# Mutating a minibinder against a HipA domain-containing protein

The starting design is a helical, 87-residue minibinder modelled against a HipA N-terminal subdomain 1 domain-containing protein from Trichococcus.

Starting design: SRLARLIRRLRKVIRKALKRLKRAGYNYMYHRLKRYVKRILKSGMSDRKILRRLMAVFEFINFFLPQDTEEAIEEEAEFKAILEEAQ

Target: MEKKLCLLWRNVSSGQRYHIGDLTLKESGTYAFKYNTIESAGGLKDALRNGYRLHPSFPEIGKEYESKFLFSAFLRRLPDRNRKDYAPIFVELGVTDESSDFDLLAITGGKLNSDLYEFVKPNE

Computed backbone of the complex, before any changes:
Amino acid sequence: MEKKLCLLWRNVSSGQRYHIGDLTLKESGTYAFKYNTIESAGGLKDALRNGYRLHPSFPEIGKEYESKFLFSAFLRRLPDRNRKDYAPIFVELGVTDESSDFDLLAITGGKLNSDLYEFVKPNE
Amino acid sequence: SRLARLIRRLRKVIRKALKRLKRAGYNYMYHRLKRYVKRILKSGMSDRKILRRLMAVFEFINFFLPQDTEEAIEEEAEFKAILEEAQ
């Protein structure tokens, strides 16, 4: 039972959003990240023409990055889950004890105001 | 009372931070956290517990917001003043 989030980047000038990559939680529990190299409009290639530069943690196009844990580049986008005083806040946001870091990323969108990345669920 | 005054001051700071959160595009969190703040204030909890819960909300919101803006600096200064007085 594999889970997927689409990583979007937004050009601030145009407001255009680009689907630059995919984060996958495999059935094995392994995280994988890969840039969206599809030739169609709105992908990585299009984003690069429109001011996007590769994330420093993922410098190679075409590579599937793997990790046993959520990549630190994305984990930093989540508030500290171990703070006890945040527990009622997480409950209000729909986070349960069974929620993984992947699930928190989906709920919060993983947005930081210092950059223009966002995670969204795939359209189906 | 002293705690009631601190709660009113913190409520104002949180309202400003929530507006910044909404302006930054965090619509889901904005609506959920705004509702949570209302429930804290109507909960019947002690003023001390209300104050602690609201302090946590402010810090949580700030995680998602830039800290180098004039608004952020002013809000953090007021928050720290409230925190010192609450001790």
């Amino acid at each position: 039972m594999e889970k997927k989030l689409c990583l979007l980047w937004r050009n601030v000038s145009s407001g255009q959003r680009y689907h630059i990559g995919d984060l996958t939680l495999k059935e094995s529990g392994t995280y994988a990240f890969k840039y969206n190299t599809i030739e169609s409009a709105g992908g990585l290639k299009d984003a690069l023409r429109n001011g996007y530069r590769l994330h420093p943690s993922f410098p190679e196009i075409g590579k599937e990055y793997e990790s046993k844990f959520l990549f630190s580049a994305f984990l930093r986008r989540l508030p500290d889950r171990n703070r006890k005083d945040y527990a009622p806040i997480f409950v209000e946001l729909g986070v349960t004890d069974e929620s993984s870091d992947f699930d928190l990323l989906a709920i919060t969108g993983g947005k930081l105001n210092s950059d223009l990345y966002e995670f969204v669920k795939p359209n189906e | 009372s002293r705690l009631a005054r601190l709660i009113r001051r913190l409520r104002k700071v949180i309202r400003k931070a929530l507006k910044r959160l909404k302006r930054a595009g965090y619509n889901y969190m904005y609506h959920r956290l705004k509702r949570y703040v209302k429930r804290i204030l109507k909960s019947g909890m002690s003023d001390r517990k209300i104050l602690r819960r609201l302090m946590a909300v402010f810090e949580f919101i700030n995680f998602f917001l830039p800290q180098d803006t004039e608004e952020a600096i002013e809000e953090e200064a007021e928050f720290k003043a409230i925190l010192e007085e609450a001790q």

Binder helix 3 sets Phe60, Phe63 and Phe64 around target Pro79 and its largely nonpolar surroundings. Helix 2 lies along target Glu92 and Leu93, while binder loops reach target Lys111 and Asn113. All structures and binding changes here are computer predictions, not laboratory measurements.

## Trial 1: R35P and F60M

Q: What do R35P and F60M do to the starting design?

A: Predicted binding is about unchanged, so neither is kept. In binder helix 2, proline gives up Arg35's salt bridge to target Glu92. Met60 loses target Leu93 but still touches Pro79, Tyr86, Ile89 and Phe90, suggesting that a flexible hydrophobic chain can fill much of this pocket.

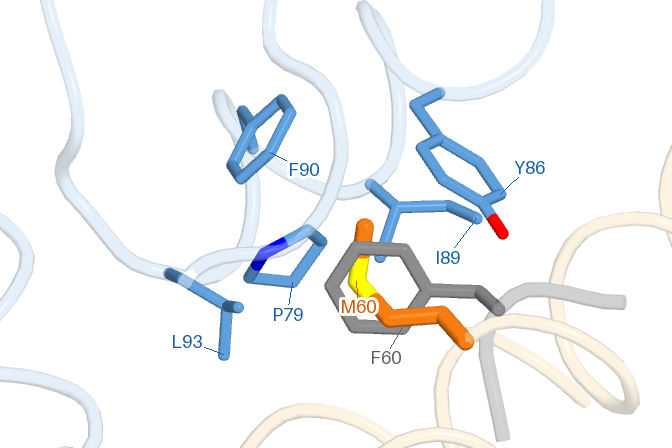
F60M beside target Pro79, Tyr86, Ile89, Phe90 and Leu93, with the old side chain gray, the new one orange and target residues blue. Here and below, any dashes link polar atoms that lie close in one sampled model; the description keeps to bonds found in a majority of the models.

## Trial 2: F63N

Q: How does F63N, in helix 3, fare?

A: It is predicted to diminish binding and is dropped. Binder Phe63 lies against target Arg77, Leu78 and Pro79. Asparagine retains only Pro79 and hydrogen-bonds to target Tyr86, while binder Pro66 leaves target Asn113. The new bond apparently cannot repay the lost packing.

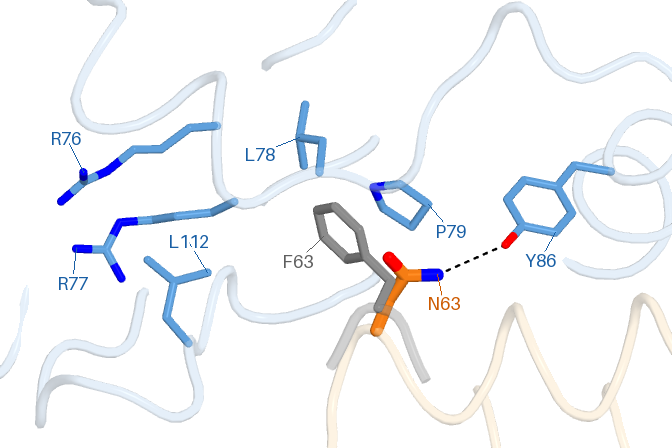
F63N with target Arg77, Leu78, Pro79 and Tyr86.

## Trial 3: F64Y

Q: What happens when F64Y adds a hydroxyl in helix 3?

A: The design is a poorer predicted binder and is set aside. Binder Tyr64 keeps the contact with target Pro79 and adds Thr108. That does not explain the decline, though partly burying a hydroxyl may be costly.

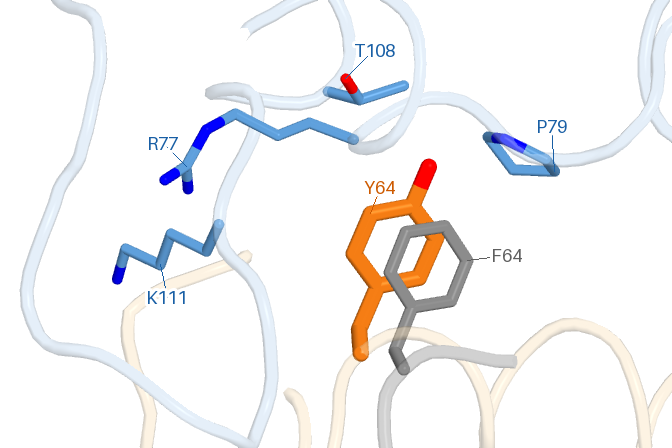
F64Y near target Pro79 and Thr108.

## Trial 4: Y26W and F60Y

Q: What comes of pairing Y26W with F60Y?

A: The design is far less likely to bind, by the model, and both are discarded. Binder loop residue 26 loses its hydrogen bond to the backbone of target Lys111, resting against Lys111 and Thr108 as tryptophan. Binder Tyr60 keeps phenylalanine's neighbours but brings a polar group into a greasy pocket. Either change could be responsible.

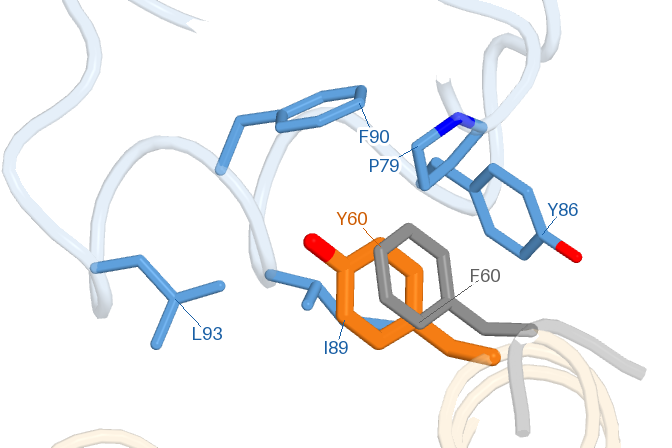
F60Y among target Pro79, Tyr86, Ile89, Phe90 and Leu93.

## Trial 5: R39N and R53F

Q: What if R39N and R53F remove two positive charges?

A: Predicted binding holds roughly level, and the running best stands. Binder Asn39, in helix 2, loses the salt bridge to target Glu92, which seems dispensable here. Position 53, in helix 3, only grazes target Pro88 with either side chain.

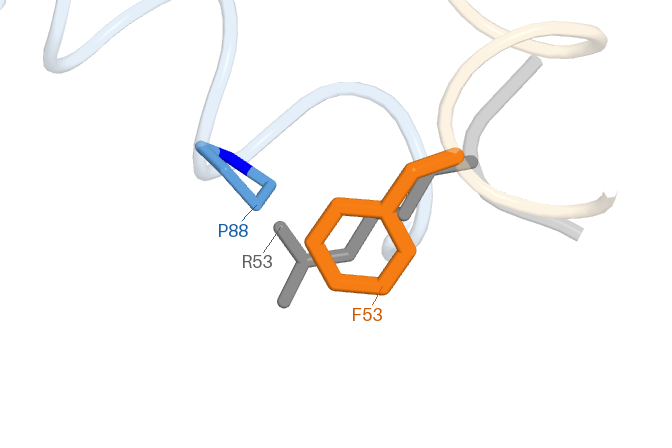
R53F beside target Pro88.

## Trial 6: R39Y and F63V

Q: How does the design respond to R39Y with F63V?

A: It becomes a poorer predicted binder, so neither stays. Binder Tyr39 loses the bridge to target Glu92, and Val63 touches target Pro79 but no longer Arg77 or Leu78. Valine's short reach is a plausible cause, though it is not tested alone.

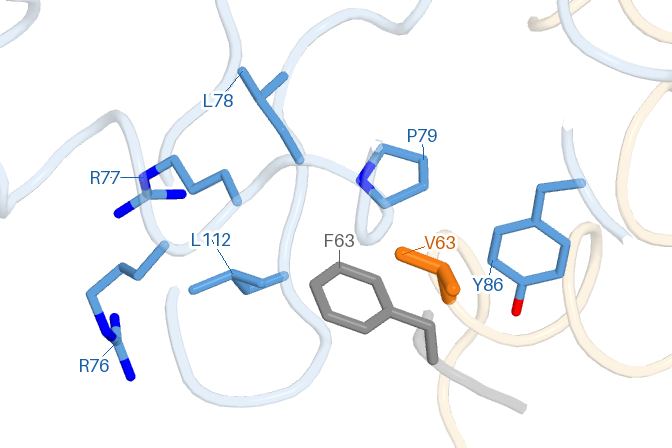
F63V with target Arg77, Leu78 and Pro79.

## Trial 7: A56F and F63Y

Q: What do A56F and F63Y do in helix 3?

A: They are predicted to diminish binding and are dropped. Binder Phe56 adds target Arg83 to alanine's contact with Asp85. Binder Tyr63 keeps its packing and hydrogen-bonds to the backbone of target Arg76 and Leu78. Target Asp85 also gains a salt bridge with binder Arg52 and is no longer near binder Glu59. These seemingly helpful changes leave the decline unexplained.

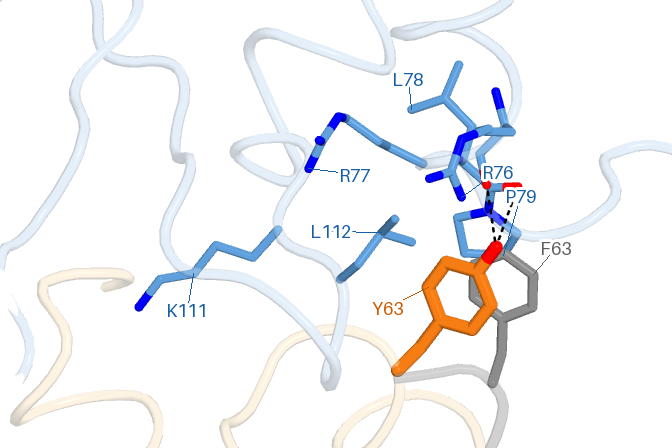
F63Y alongside target Arg76, Arg77, Leu78 and Pro79.

## Trial 8: E59G

Q: What follows when E59G removes a helix 3 side chain?

A: The design is about as likely to bind, by the model, and is not adopted. Binder Glu59 forms a salt bridge with target Arg83 but sits near the negative Asp85, whereas glycine merely brushes target Tyr86. Losing an attraction and a repulsion may cancel out.

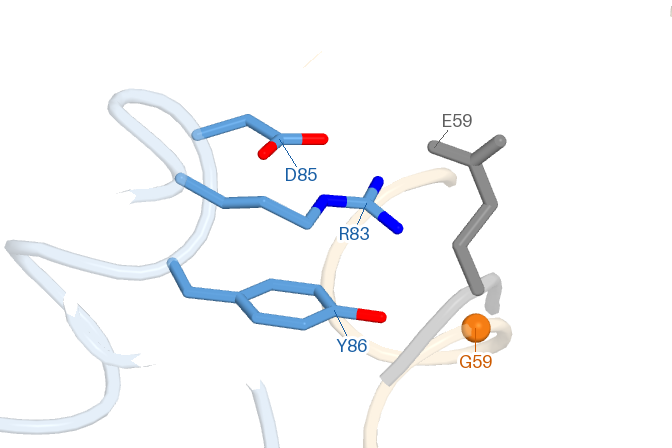
E59G near target Arg83, Asp85 and Tyr86.

## Trial 9: M29R and R35K

Q: How do M29R and R35K fare in helix 2?

A: The result is a far poorer predicted binder and is discarded. Binder Arg29 keeps methionine's contact with target Leu93 and hydrogen-bonds to the backbone of Ile107. Binder Lys35 loses the bridge to target Glu92, while binder Arg32 gains one. Placing a charge against nonpolar residues may be expensive, but the mutations are not separated.

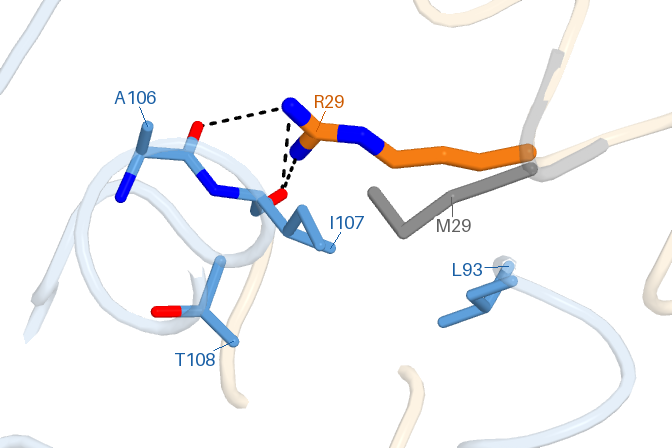
M29R near target Leu93 and Ile107, with the old binder overlaid on the new pose.

## Trial 10: Y26F and E59H

Q: What comes of combining Y26F and E59H?

A: They are predicted to boost binding, and both enter the running best. Binder Phe26 still leans on target Lys111, without the hydrogen bond. Binder His59 trades glutamate's mixed charge interactions for packing against target Tyr86. A mostly neutral ring may suit that spot, but neither mutation can be credited alone.

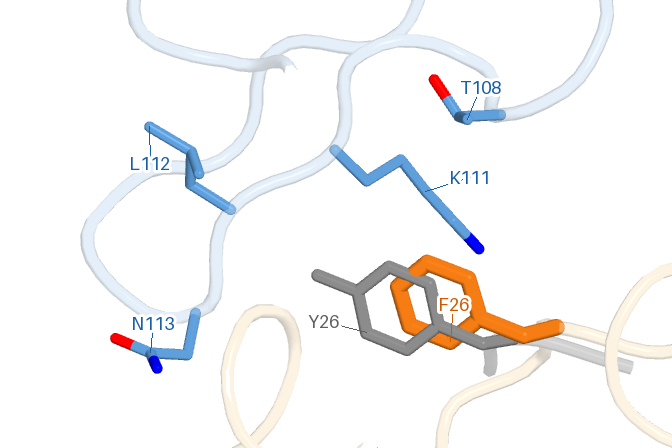
Y26F beside target Thr108, Lys111, Leu112 and Asn113.

## Trial 11: I82E

Q: What does I82E, in helix 4, do to the new running best?

A: It gives a better predicted binder and is carried forward. Binder residue 82 has no lasting contact with the target as either isoleucine or glutamate, so contacts do not explain the gain.

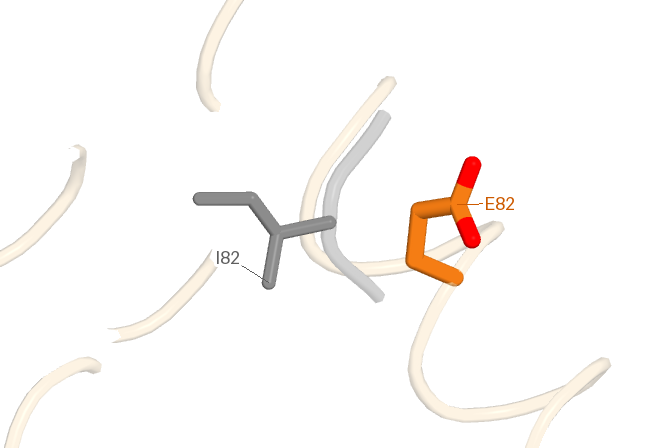
I82E, with the old binder overlaid on the new pose and no target residue near enough to draw.

## Trial 12: F63H

Q: What if F63H substitutes a smaller, polar ring?

A: The design is less likely to bind, by the model, so binder Phe63 stays. Histidine swaps packing against target Arg77 for a hydrogen bond to its backbone, keeps Leu78 and Pro79, and adds Leu112. Binder His59 also settles against target Arg83 and Tyr86. This target loop seems to prefer a broad nonpolar face.

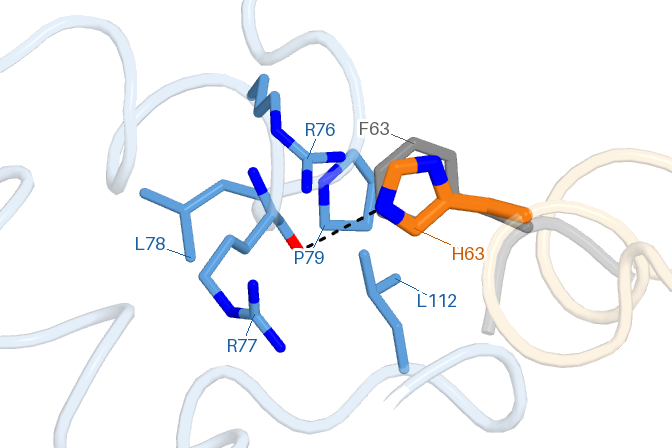
F63H with target Arg77, Leu78, Pro79 and Leu112.

## Trial 13: Y28F and L65V

Q: How do Y28F and L65V fare together?

A: Predicted binding is much the same, and neither is kept. Binder Phe28, in helix 2, still lies against target Leu93 and Ile107 but cannot hydrogen-bond to the Leu93 backbone. Shortening binder loop residue 65 removes its contact with target Asn113. Neither lost interaction appears essential.

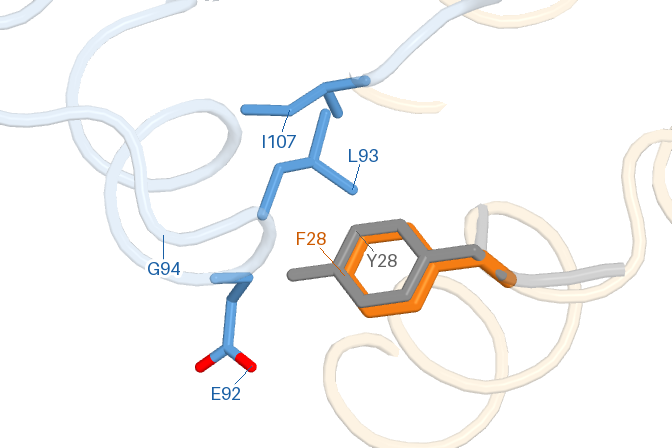
Y28F beside target Leu93 and Ile107.

## Trial 14: M45R

Q: What does M45R do in a binder loop?

A: It leaves predicted binding about level and is not adopted. Neither side chain steadily touches the target, so the added charge probably has little to act on.

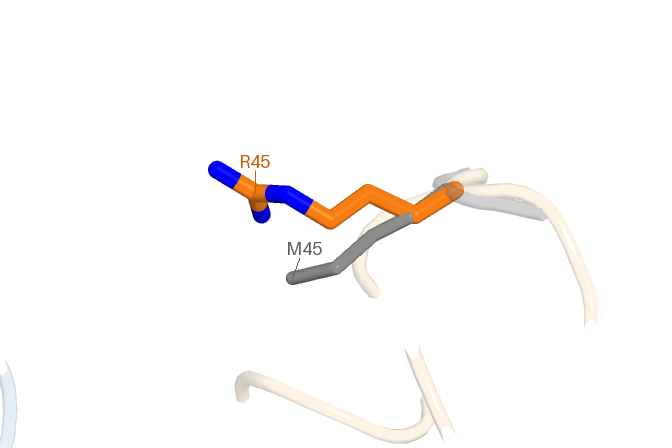
M45R, with no target residue near enough to draw.

## Trial 15: R39S and F64L

Q: What happens with R39S and F64L?

A: They are predicted to diminish binding and are dropped. Binder Ser39 loses the bridge to target Glu92. In the running best, binder Phe64 touches target Pro79 and Thr108 and shares a backbone hydrogen bond with Asn113; leucine retains only Thr108. Binder Tyr28 and Leu65 lose target Ile107 and Asn113 respectively, though binder Met29 gains target Leu93. The ring may help seat this region, but its effect is not isolated.

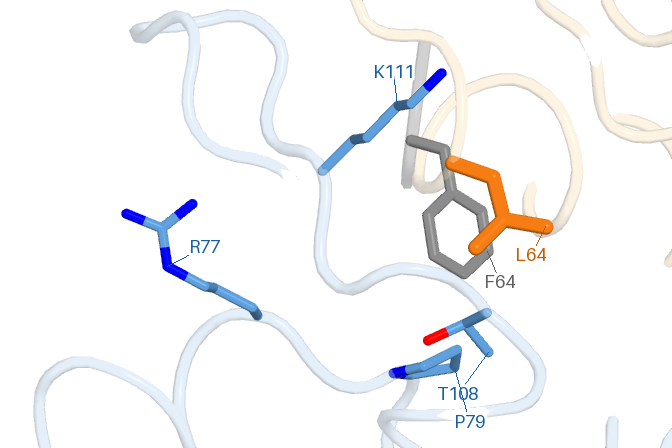
F64L near target Pro79 and Thr108.

## Trial 16: Y28F

Q: What does Y28F do alone?

A: It gives a comparable predicted binder, and the running best stands. The hydrogen bond to target Leu93 disappears while packing against Leu93 and Ile107 persists, implying that the hydroxyl adds little.

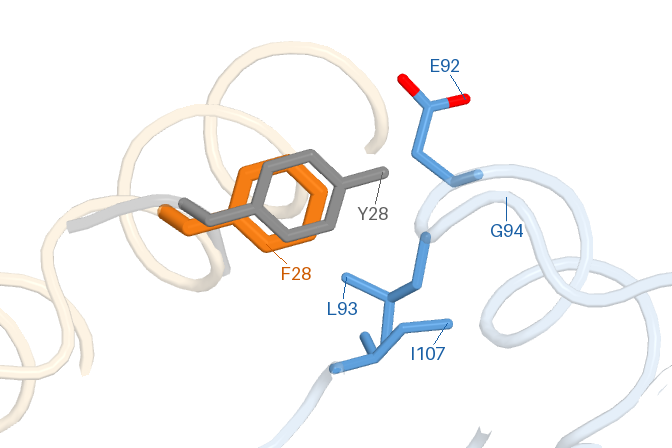
Y28F with target Glu92, Leu93, Gly94 and Ile107.

## Trial 17: A56Q

Q: How does A56Q, in helix 3, fare?

A: The design is less likely to bind, by the model, and is set aside. Both side chains touch target Asp85, so the contacts offer no clear reason. Space may be limited, which would also fit the trial containing A56F.

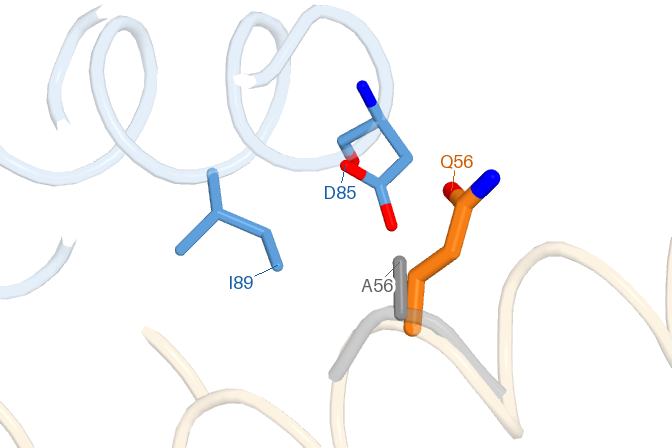
A56Q beside target Asp85 and Ile89.

## Trial 18: F26W and F60Q

Q: What follows from F26W with F60Q?

A: The design is a far poorer predicted binder and is discarded. It cannot be placed reliably on the target, so its new contacts are unknown. Extra bulk beside target Lys111, a polar amide in binder Phe60's hydrophobic pocket, or both could be responsible.

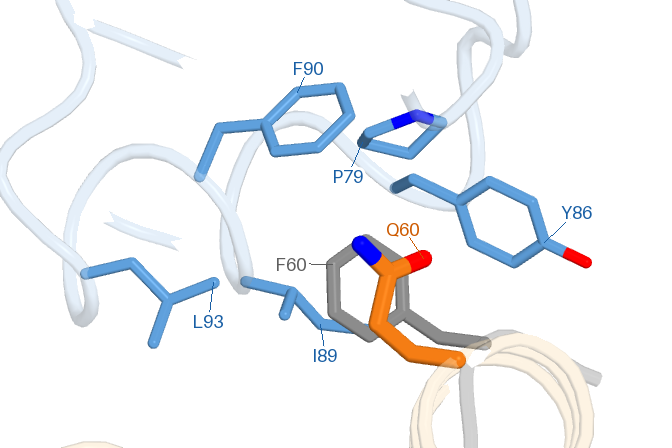
F60Q with target Pro79, Tyr86, Ile89, Phe90 and Leu93.

## What the predictions favor

The overall best design carries Y26F, E59H and I82E. It is a better predicted binder than the start, with a confidently modelled interface.

Final design: SRLARLIRRLRKVIRKALKRLKRAGFNYMYHRLKRYVKRILKSGMSDRKILRRLMAVFHFINFFLPQDTEEAIEEEAEFKAELEEAQ

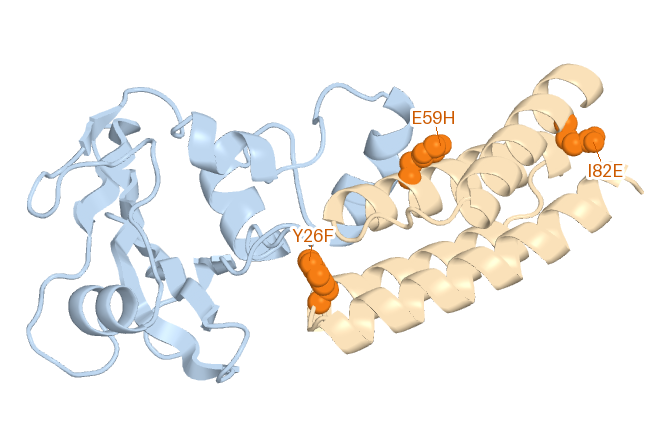
The final complex, with the target pale blue, the binder pale orange and the side chains changed by Y26F, E59H and I82E as orange spheres.

The predictions favor a nonpolar core of binder Phe60, Phe63 and Phe64 around target Pro79, with Phe60 also reaching target Tyr86, Ile89, Phe90 and Leu93. Methionine at binder position 60 is tolerated in one pairing, but every design replacing Phe63 or Phe64 is a poorer predicted binder.

Elsewhere on the binder, they favor small Ala56, Phe26 together with His59, and Glu82 away from the interface. Either tyrosine or phenylalanine serves at position 28, and the salt bridges from Arg35 and Arg39 to target Glu92 each seem expendable.

They argue against polar groups in the phenylalanine cluster, even ones that add hydrogen bonds, and against larger side chains at binder position 56. Binder Trp26 and Arg29 also look best avoided, although they, like the polar replacements at position 60, appear only alongside another mutation.